Substitutions in a minibinder against a HicB family antitoxin

The binder covers a surface of a bacterial HicB family antitoxin where the exposed edge of a β-sheet runs alongside a helix. Nonpolar side chains lie on the face of the sheet, an acidic loop borders it, and the helix carries both acidic and nonpolar groups.

Target sequence: MNSLSYKGYSARIEFDAEDELFFGRLAGVSDVVGFHGDSVGNLKQAFHEAVDDYIETCRKLGKPPQKPYSGKMMFRVDPDVHARAAKAADLAGKSLNQWAEDVLSKAAG

The binder has 88 residues and meets this surface with helices and an extended C-terminal segment.

Starting binder: NKEKKVKKKIKKYKGKKKSEVIKKLSKFITKKLKKIKSEKEFFRLLMRVAKEAMKYFSKDVVQEIFISASKKMDGPVFHVNFNGFKNQ

Predicted complex (target, then binder):
């Protein structure tokens, strides 16, 4: 569960050992929105500011800000397909969601 | 090394006119970014350029450099915020 969320955006965080900094990027969008921090508090503040600044930048450029996908997907499938997927997930030791994500990730590339 | 080359290039424009800084640095950055195929390396270069450029230029100038580079690449919006250290 990702604890960093603001105005519908979430963040991916990486630690850069060379600079001894956490670098963050908005998740789920193709636009590149970055921020950094050296503590949890500074990182949260930088994230909020990065989102606000990104939205304003898009407004100034005349472009709508990209909205990330929620990660929630709902499918109606043949009951037989559902049963086979559930069985495959169980045999792999995964939840159905985890199994489906792995399959979708591989298929989507 | 590549990081020293970036730092040296950015420092060269300390004190130059805004328009020259934006034009020259966006062109330099565009050339570097077009050669990078890894999303991770792409992002890291942007963050390091932003960190170094903010030593010499205001946040607005740095953002203009990235907007100009994005336009030259006909690519996604590039936005970097370094408010976590100091607002400049």
């Amino acid at each position: 569960m990702n604890s960093l969320s603001y105005k519908g955006y979430s963040a991916r965080i990486e630690f850069d050992a060379e600079d001894e900094l956490f670098f963050g990027r908005l998740a789920g969008v193709s636009d590149v929105v970055g921020f950094h921090g050296d503590s949890v508090g500074n990182l949260k503040q930088a994230f909020h500011e990065a989102v606000d600044d990104y939205i304003e930048t898009c407004r100034k450029l005349g472009k709508p800000p990209q909205k990330p996908y929620s990660g929630k997907m709902m499918f109606r499938v043949d009951p037989d397909v559902h049963a086979r997927a559930a069985k495959a997930a169980d045999l792999a030791g995964k939840s159905l969601n985890q199994w489906a994500e792995d399959v979708l990730s591989k298929a989507a590339g | 090394n590549k990081e020293k080359k970036v730092k040296k290039k950015i420092k060269k424009y300390k004190g130059k006119k805004k328009s020259e800084v934006i034009k020259k640095l966006s062109k330099f950055i565009t050339k570097k970014l077009k050669k990078i195929k890894s999303e991770k390396e792409f992002f890291r270069l942007l963050m390091r350029v932003a960190k170094e450029a903010m030593k010499y230029f205001s946040k607005d100038v740095v953002q203009e450099i990235f907007i100009s580079a994005s336009k030259k690449m006909d690519g996604p919006v590039f936005h970097v915020n370094f408010n976590g250290f100091k607002n400049q």

All structures and outcomes described here come from computation, and none is a measurement of binding. Each mutant is built on, and compared with, the best design so far, called the reference. Substitutions are always in the binder.

1. R48K changes an arginine in the binder's third helix that forms salt bridges with target D16, E18 and D19. The substitution is predicted to be beneficial, and the mutant becomes the reference. Lysine keeps these bridges and also rests against target D19, so the shorter cation may fit the acidic patch more closely.

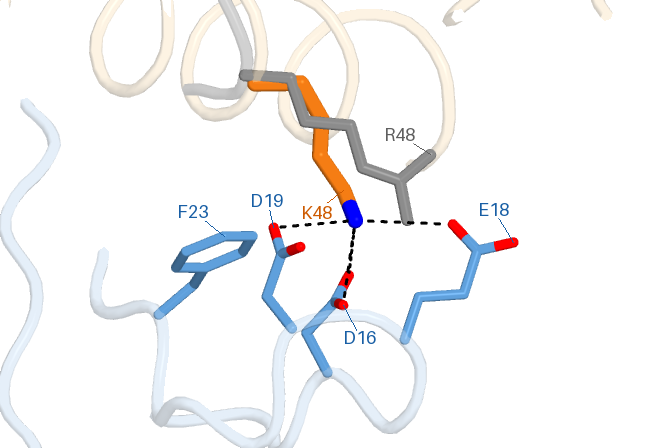
R48K near target D16, E18, D19 and F23, with the old side chain in gray, the new one in orange and target residues in blue. Only one of the repeated predictions is pictured each time, with dashes for its possible hydrogen bonds; the description keeps to bonds found in a majority of the models.

2. V77P replaces a loop valine whose backbone hydrogen-bonds to target D31 and V32, and which lies against target D31, L61 and K63. The prediction is deleterious. Proline only grazes target D31, and the hydrogen bonds disappear. Its missing amide hydrogen and rigid ring probably prevent pairing with the sheet edge.

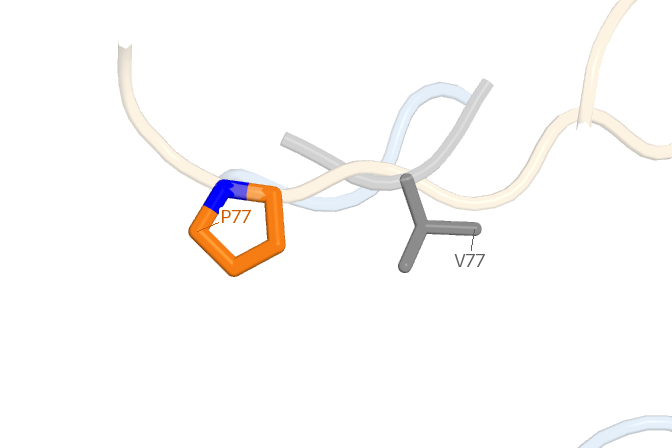
V77P, with the old binder laid onto the new pose and no target residue near enough to draw.

3. N83D alters a loop asparagine that bonds through its backbone to target H36. This is predicted to be neutral, and the reference stands. The bond is lost and the new negative charge sits near target E49 and D53, but added contacts from binder N81 and F82 may compensate.

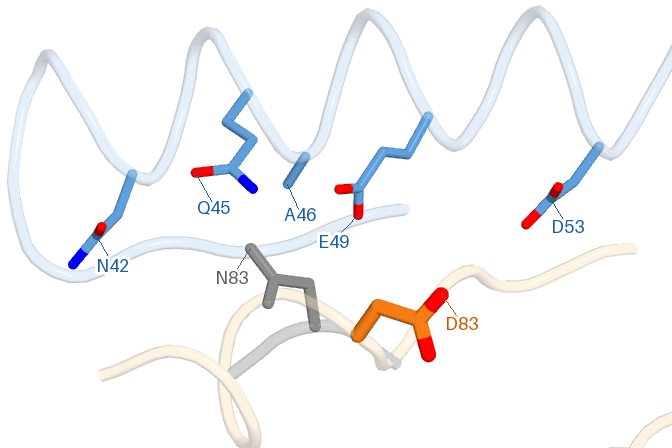
N83D with target N42, Q45, A46, E49 and D53.

4. V77T puts a hydroxyl on the side chain that meets target D31, L61 and K63. The predicted effect is neutral, so valine stays. Threonine retains the backbone bonds and trades packing against target L61 and K63 for a hydrogen bond to K63. Its valine-like shape likely makes the exchange an even one.

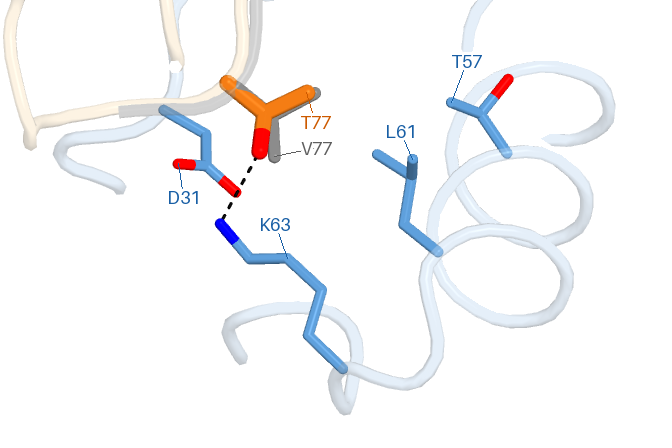
V77T with target D31, T57, L61 and K63.

5. E39K reverses the charge of a third-helix glutamate paired with target R25. It is predicted to be deleterious. Lysine finds no lasting partner, presumably because the target arginine that attracts glutamate repels it.

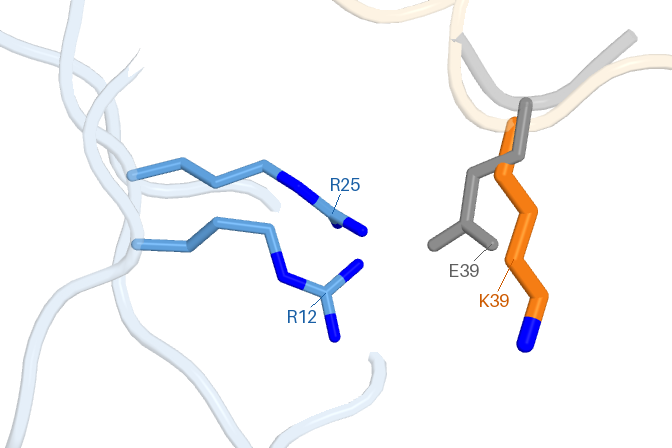
E39K beside target R12 and R25.

6. F43Q replaces a third-helix ring that lies across target F23, G24, R25, V32 and G34. The mutant is predicted to be deleterious. Glutamine hydrogen-bonds to the backbone of target G24, which apparently cannot make up for broad nonpolar coverage of the sheet.

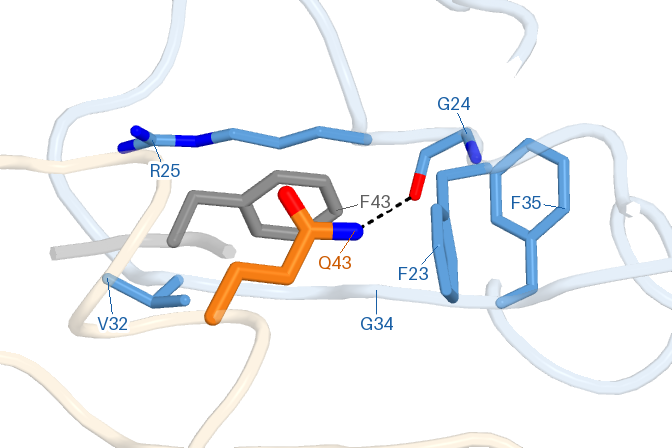
F43Q over target F23, G24, R25, V32, G34 and F35.

7. A69V+N83A changes a fourth-helix alanine with no steady target contact, along with the asparagine bonded to target H36. The pair is predicted to be neutral and is not kept. Binder V69 makes no steady contact either, while A83 loses the backbone bond and leans on target E49. As with N83D, the asparagine appears replaceable.

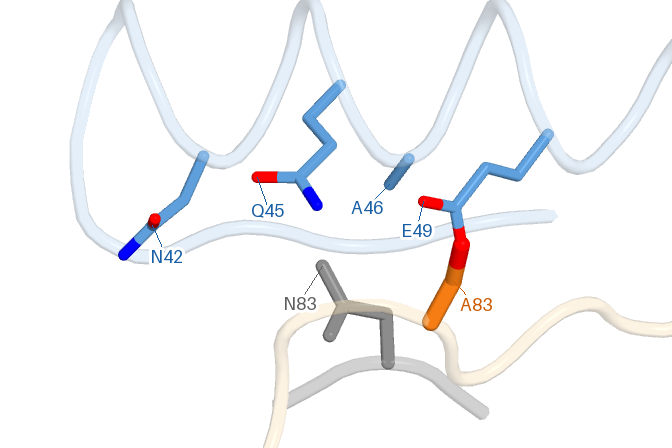
N83A with target N42, Q45, A46 and E49.

8. F42V+F85Q removes a third-helix ring touching target V32 and a tail ring touching target H36. Together they are predicted to be neutral, leaving the reference unchanged. Neither new residue holds a target contact. Binder F82 now settles against target H36, which may offset the loss.

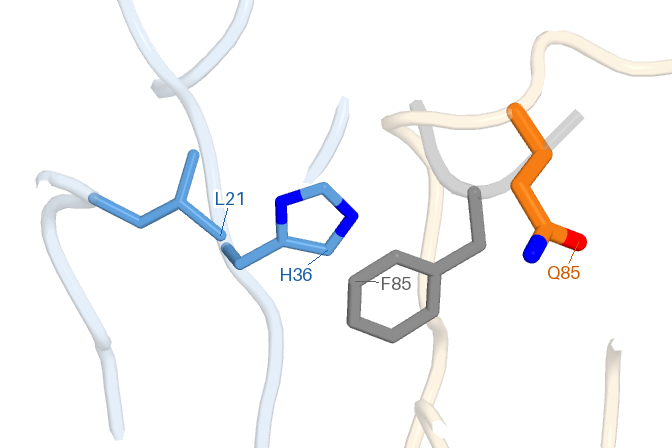
F85Q near target L21 and H36.

9. I67S+V80Y alters a fourth-helix isoleucine and a strand valine, which lightly touch target L61 and G34, respectively. The combination is predicted to be deleterious. Serine loses contact, while tyrosine covers target G34 and F35 and hydrogen-bonds to H36. Binder M47 loses its hold on that same G34 and F35, so tyrosine may be crowding it out, though the serine could also contribute.

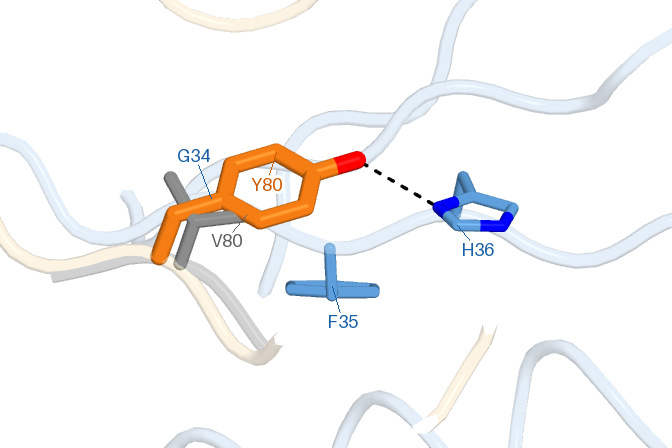
V80Y against target G34, F35 and H36.

10. R44E+N83S changes a third-helix arginine bridged to target D16 and E18, plus the asparagine bonded to target H36. The predicted result is deleterious. Serine hydrogen-bonds to target E49, but glutamate has no stable partner, and binder K48 loses its bridge to target D16. Since other mutants tolerate changes at position 83, an acid facing the acidic patch is the likelier cause, although it is not tested alone.

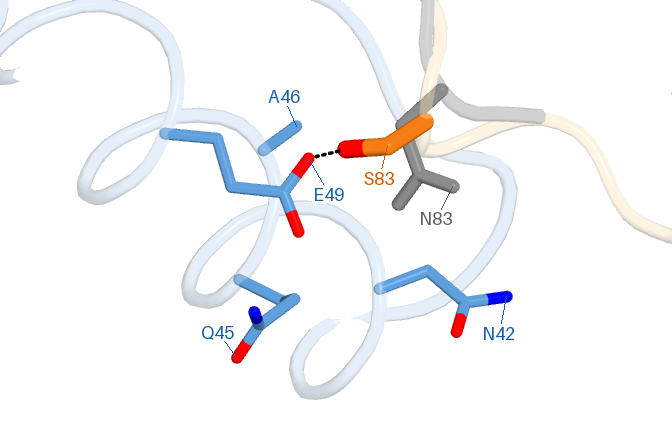
N83S with target N42, Q45, A46 and E49.

11. F82L trims a loop phenylalanine that only brushes target H36. This is predicted to be beneficial, and it joins R48K in the reference. Leucine touches target H36 just as lightly, and the contacts do not explain the gain.

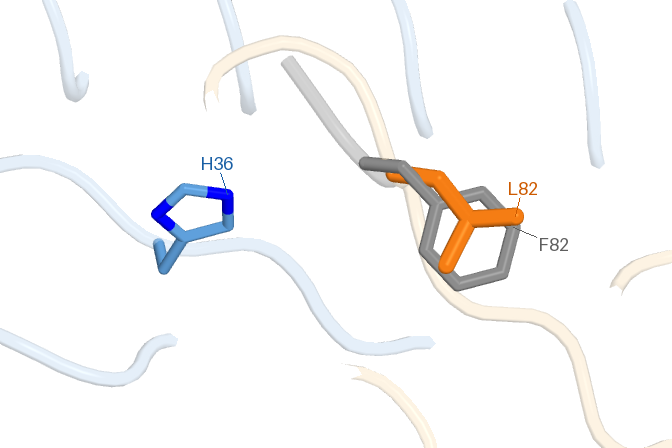
F82L beside target H36.

12. K48R puts arginine back where lysine bridges to target D16, E18 and D19 and lies against D19 and F23. The reversal is predicted to be deleterious. Arginine keeps the bridges without the packing, and binder R44 loses its bridge to target E18. This agrees with the first mutant in suggesting that shape matters here as well as charge.

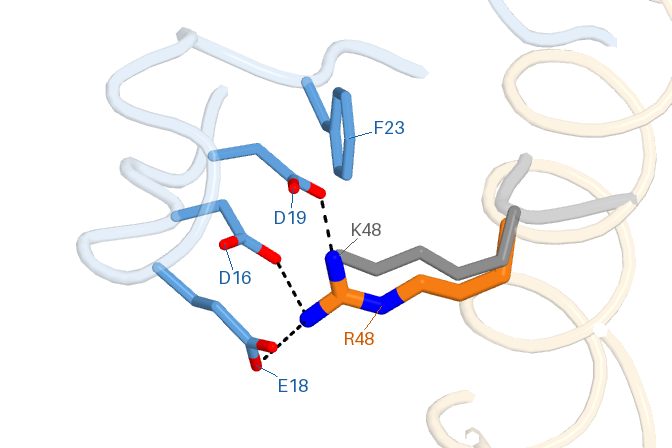
K48R near target D16, E18, D19 and F23.

13. F85S replaces the tail ring resting on target H36 with a small polar group. It is predicted to be strongly deleterious. Serine hardly reaches that histidine, and the hydrogen bonds from binder N81 to target E49 and binder N83 to target H36 are lost. The ring may steady the tail. Its removal in mutant 8 may be cushioned by the longer glutamine or by binder F82, which is now leucine.

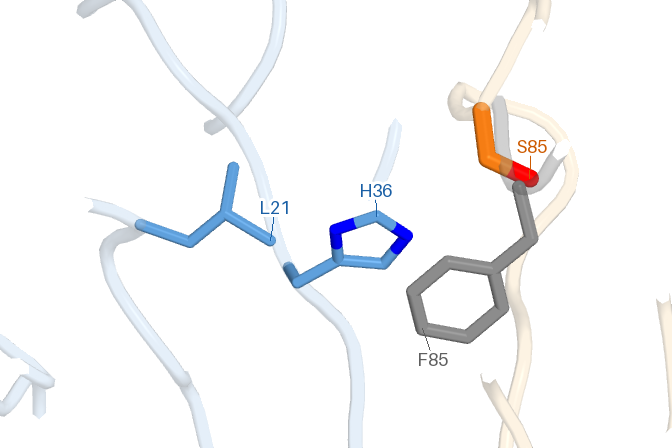
F85S near target L21 and H36.

14. F43S shrinks the ring that, in this reference, covers target F23, G24, R25 and G34. The prediction is strongly deleterious. Serine reaches only target R25. Taken with F43Q, this suggests that the sheet face needs a large nonpolar partner.

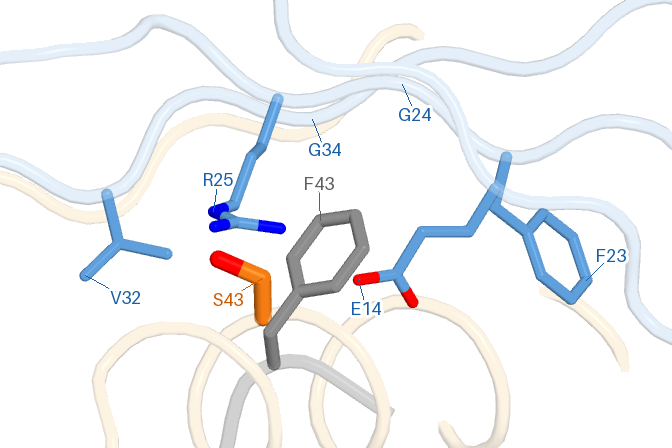
F43S with target E14, F23, G24, R25, V32 and G34.

15. G75E+F78I changes a loop glycine whose backbone bonds to target K63 and a strand phenylalanine in slight contact with target V32. The pair is predicted to be beneficial, and both enter the reference. The new side chains only skim those same residues, but binder D74 gains a backbone hydrogen bond and a salt bridge to target K63, and binder F43 regains target V32. The benefit may come through these neighbours and cannot be assigned to either substitution alone.

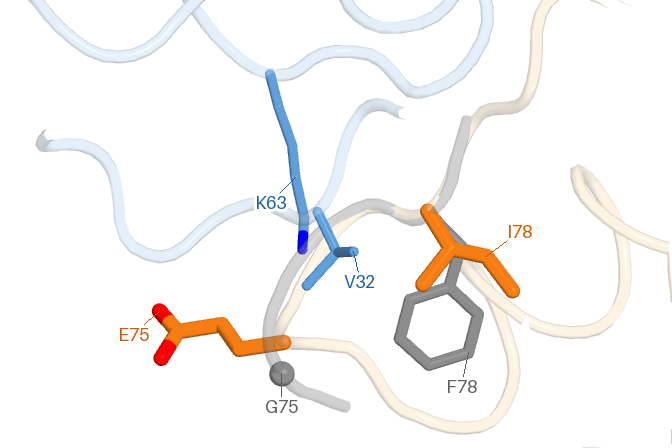
G75E+F78I with target V32 and K63.

16. V77M lengthens the loop valine, now nestled against target D31, Y54 and L61. This mutant is predicted to be strongly deleterious. Methionine preserves the backbone bonds but packs against target Y54 and T57, leaving D31 and L61, and binder K71 also loses target L61. Given that threonine is tolerated, the site seems to suit a short, β-branched residue.

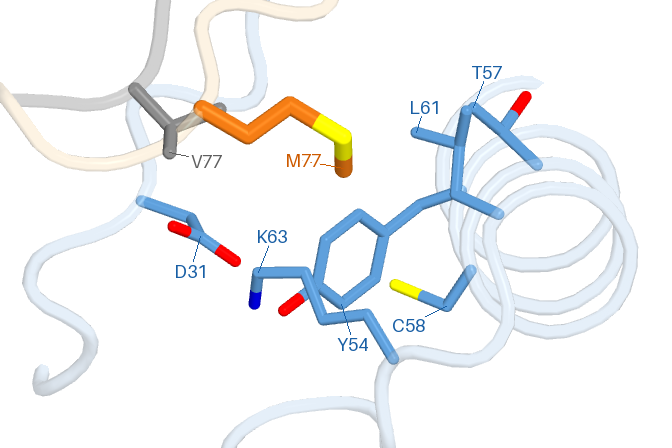
V77M, with the old binder laid onto the new pose, among target D31, Y54, T57, C58, L61 and K63.

17. M47S+K48A shortens adjacent third-helix residues: the methionine lying on target F23, G34 and F35, and the lysine bridged to target D16, E18 and D19. The predicted effect is strongly deleterious. Serine hydrogen-bonds to target H36, and alanine has no lasting contact. Nonpolar packing and charge pairing vanish together, so either loss or both could be responsible.

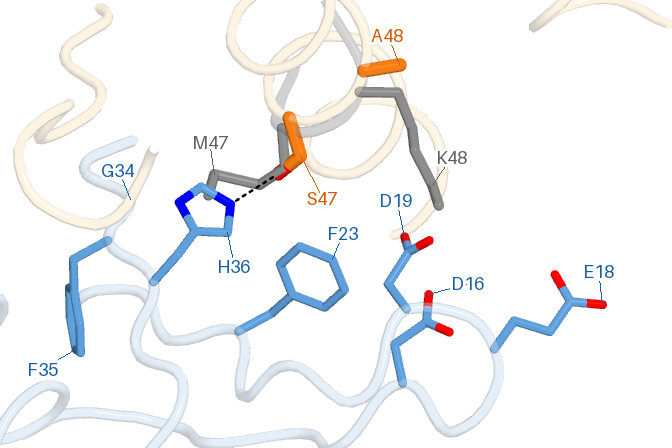
M47S+K48A with target D16, E18, D19, F23, G34, F35 and H36.

18. E3R+L46F replaces a first-helix glutamate close to the like-charged target E18 and a third-helix leucine touching target V32. The pair is predicted to be strongly deleterious. Arginine forms a salt bridge with target E18 and phenylalanine still meets V32, so their own contacts do not explain the result. Binder F42 loses target V32, hinting that the larger ring disturbs nearby packing, but the substitutions are not separated.

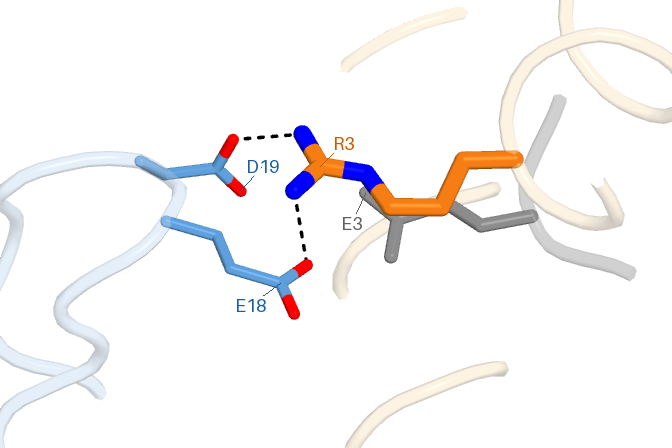
E3R near target E18 and D19, with the old binder laid onto the new pose.

19. M47T changes only the methionine that spans target F23, G34 and F35. It is predicted to be strongly deleterious. Threonine makes glancing contact with target F23 and H36, and binder K48 loses its bridges to target D16 and E18. The long nonpolar side chain probably both fills space over the sheet and helps position its neighbour.

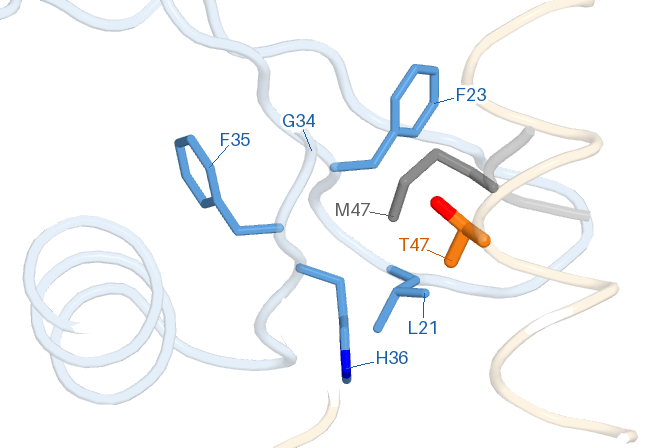
M47T with target L21, F23, G34, F35 and H36.

The best design is mutant 15, which carries R48K+G75E+F78I+F82L. It is predicted to be far better than the starting binder, and its interface is modelled with confidence.

Final binder: NKEKKVKKKIKKYKGKKKSEVIKKLSKFITKKLKKIKSEKEFFRLLMKVAKEAMKYFSKDVVQEIFISASKKMDEPVIHVNLNGFKNQ

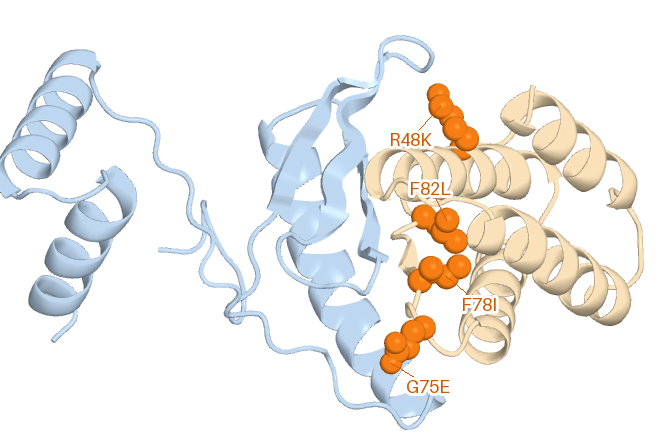
The final complex, with the target in pale blue, the binder in pale orange and the side chains that differ from the start as orange spheres.

Against this target, the predictions favor a helix that lays large nonpolar side chains on the sheet around target F23: an aromatic ring at binder position 43 and a long methionine at 47. Beside these, they favor complementary charges, with binder R44 and K48 facing target D16, E18 and D19, and lysine preferred to arginine at 48. Glutamate is preferred to lysine at binder 39, near target R25, although that salt bridge is absent from the final model.

Along the sheet edge, the backbone of binder V77, H79 and N81 pairs with target V32 and G34, and position 77 suits a compact valine or threonine. The predictions also favor leucine at binder 82 with phenylalanine kept at 85 against target H36, and the combination of binder E75 and I78. Position 83 appears permissive. They disfavor polar replacements at binder 43 and 47, proline or methionine at 77, serine at 85, and charge reversals that break salt bridges. Extra bulk at binder 46 or 80 also warrants caution, though that evidence comes only from paired substitutions.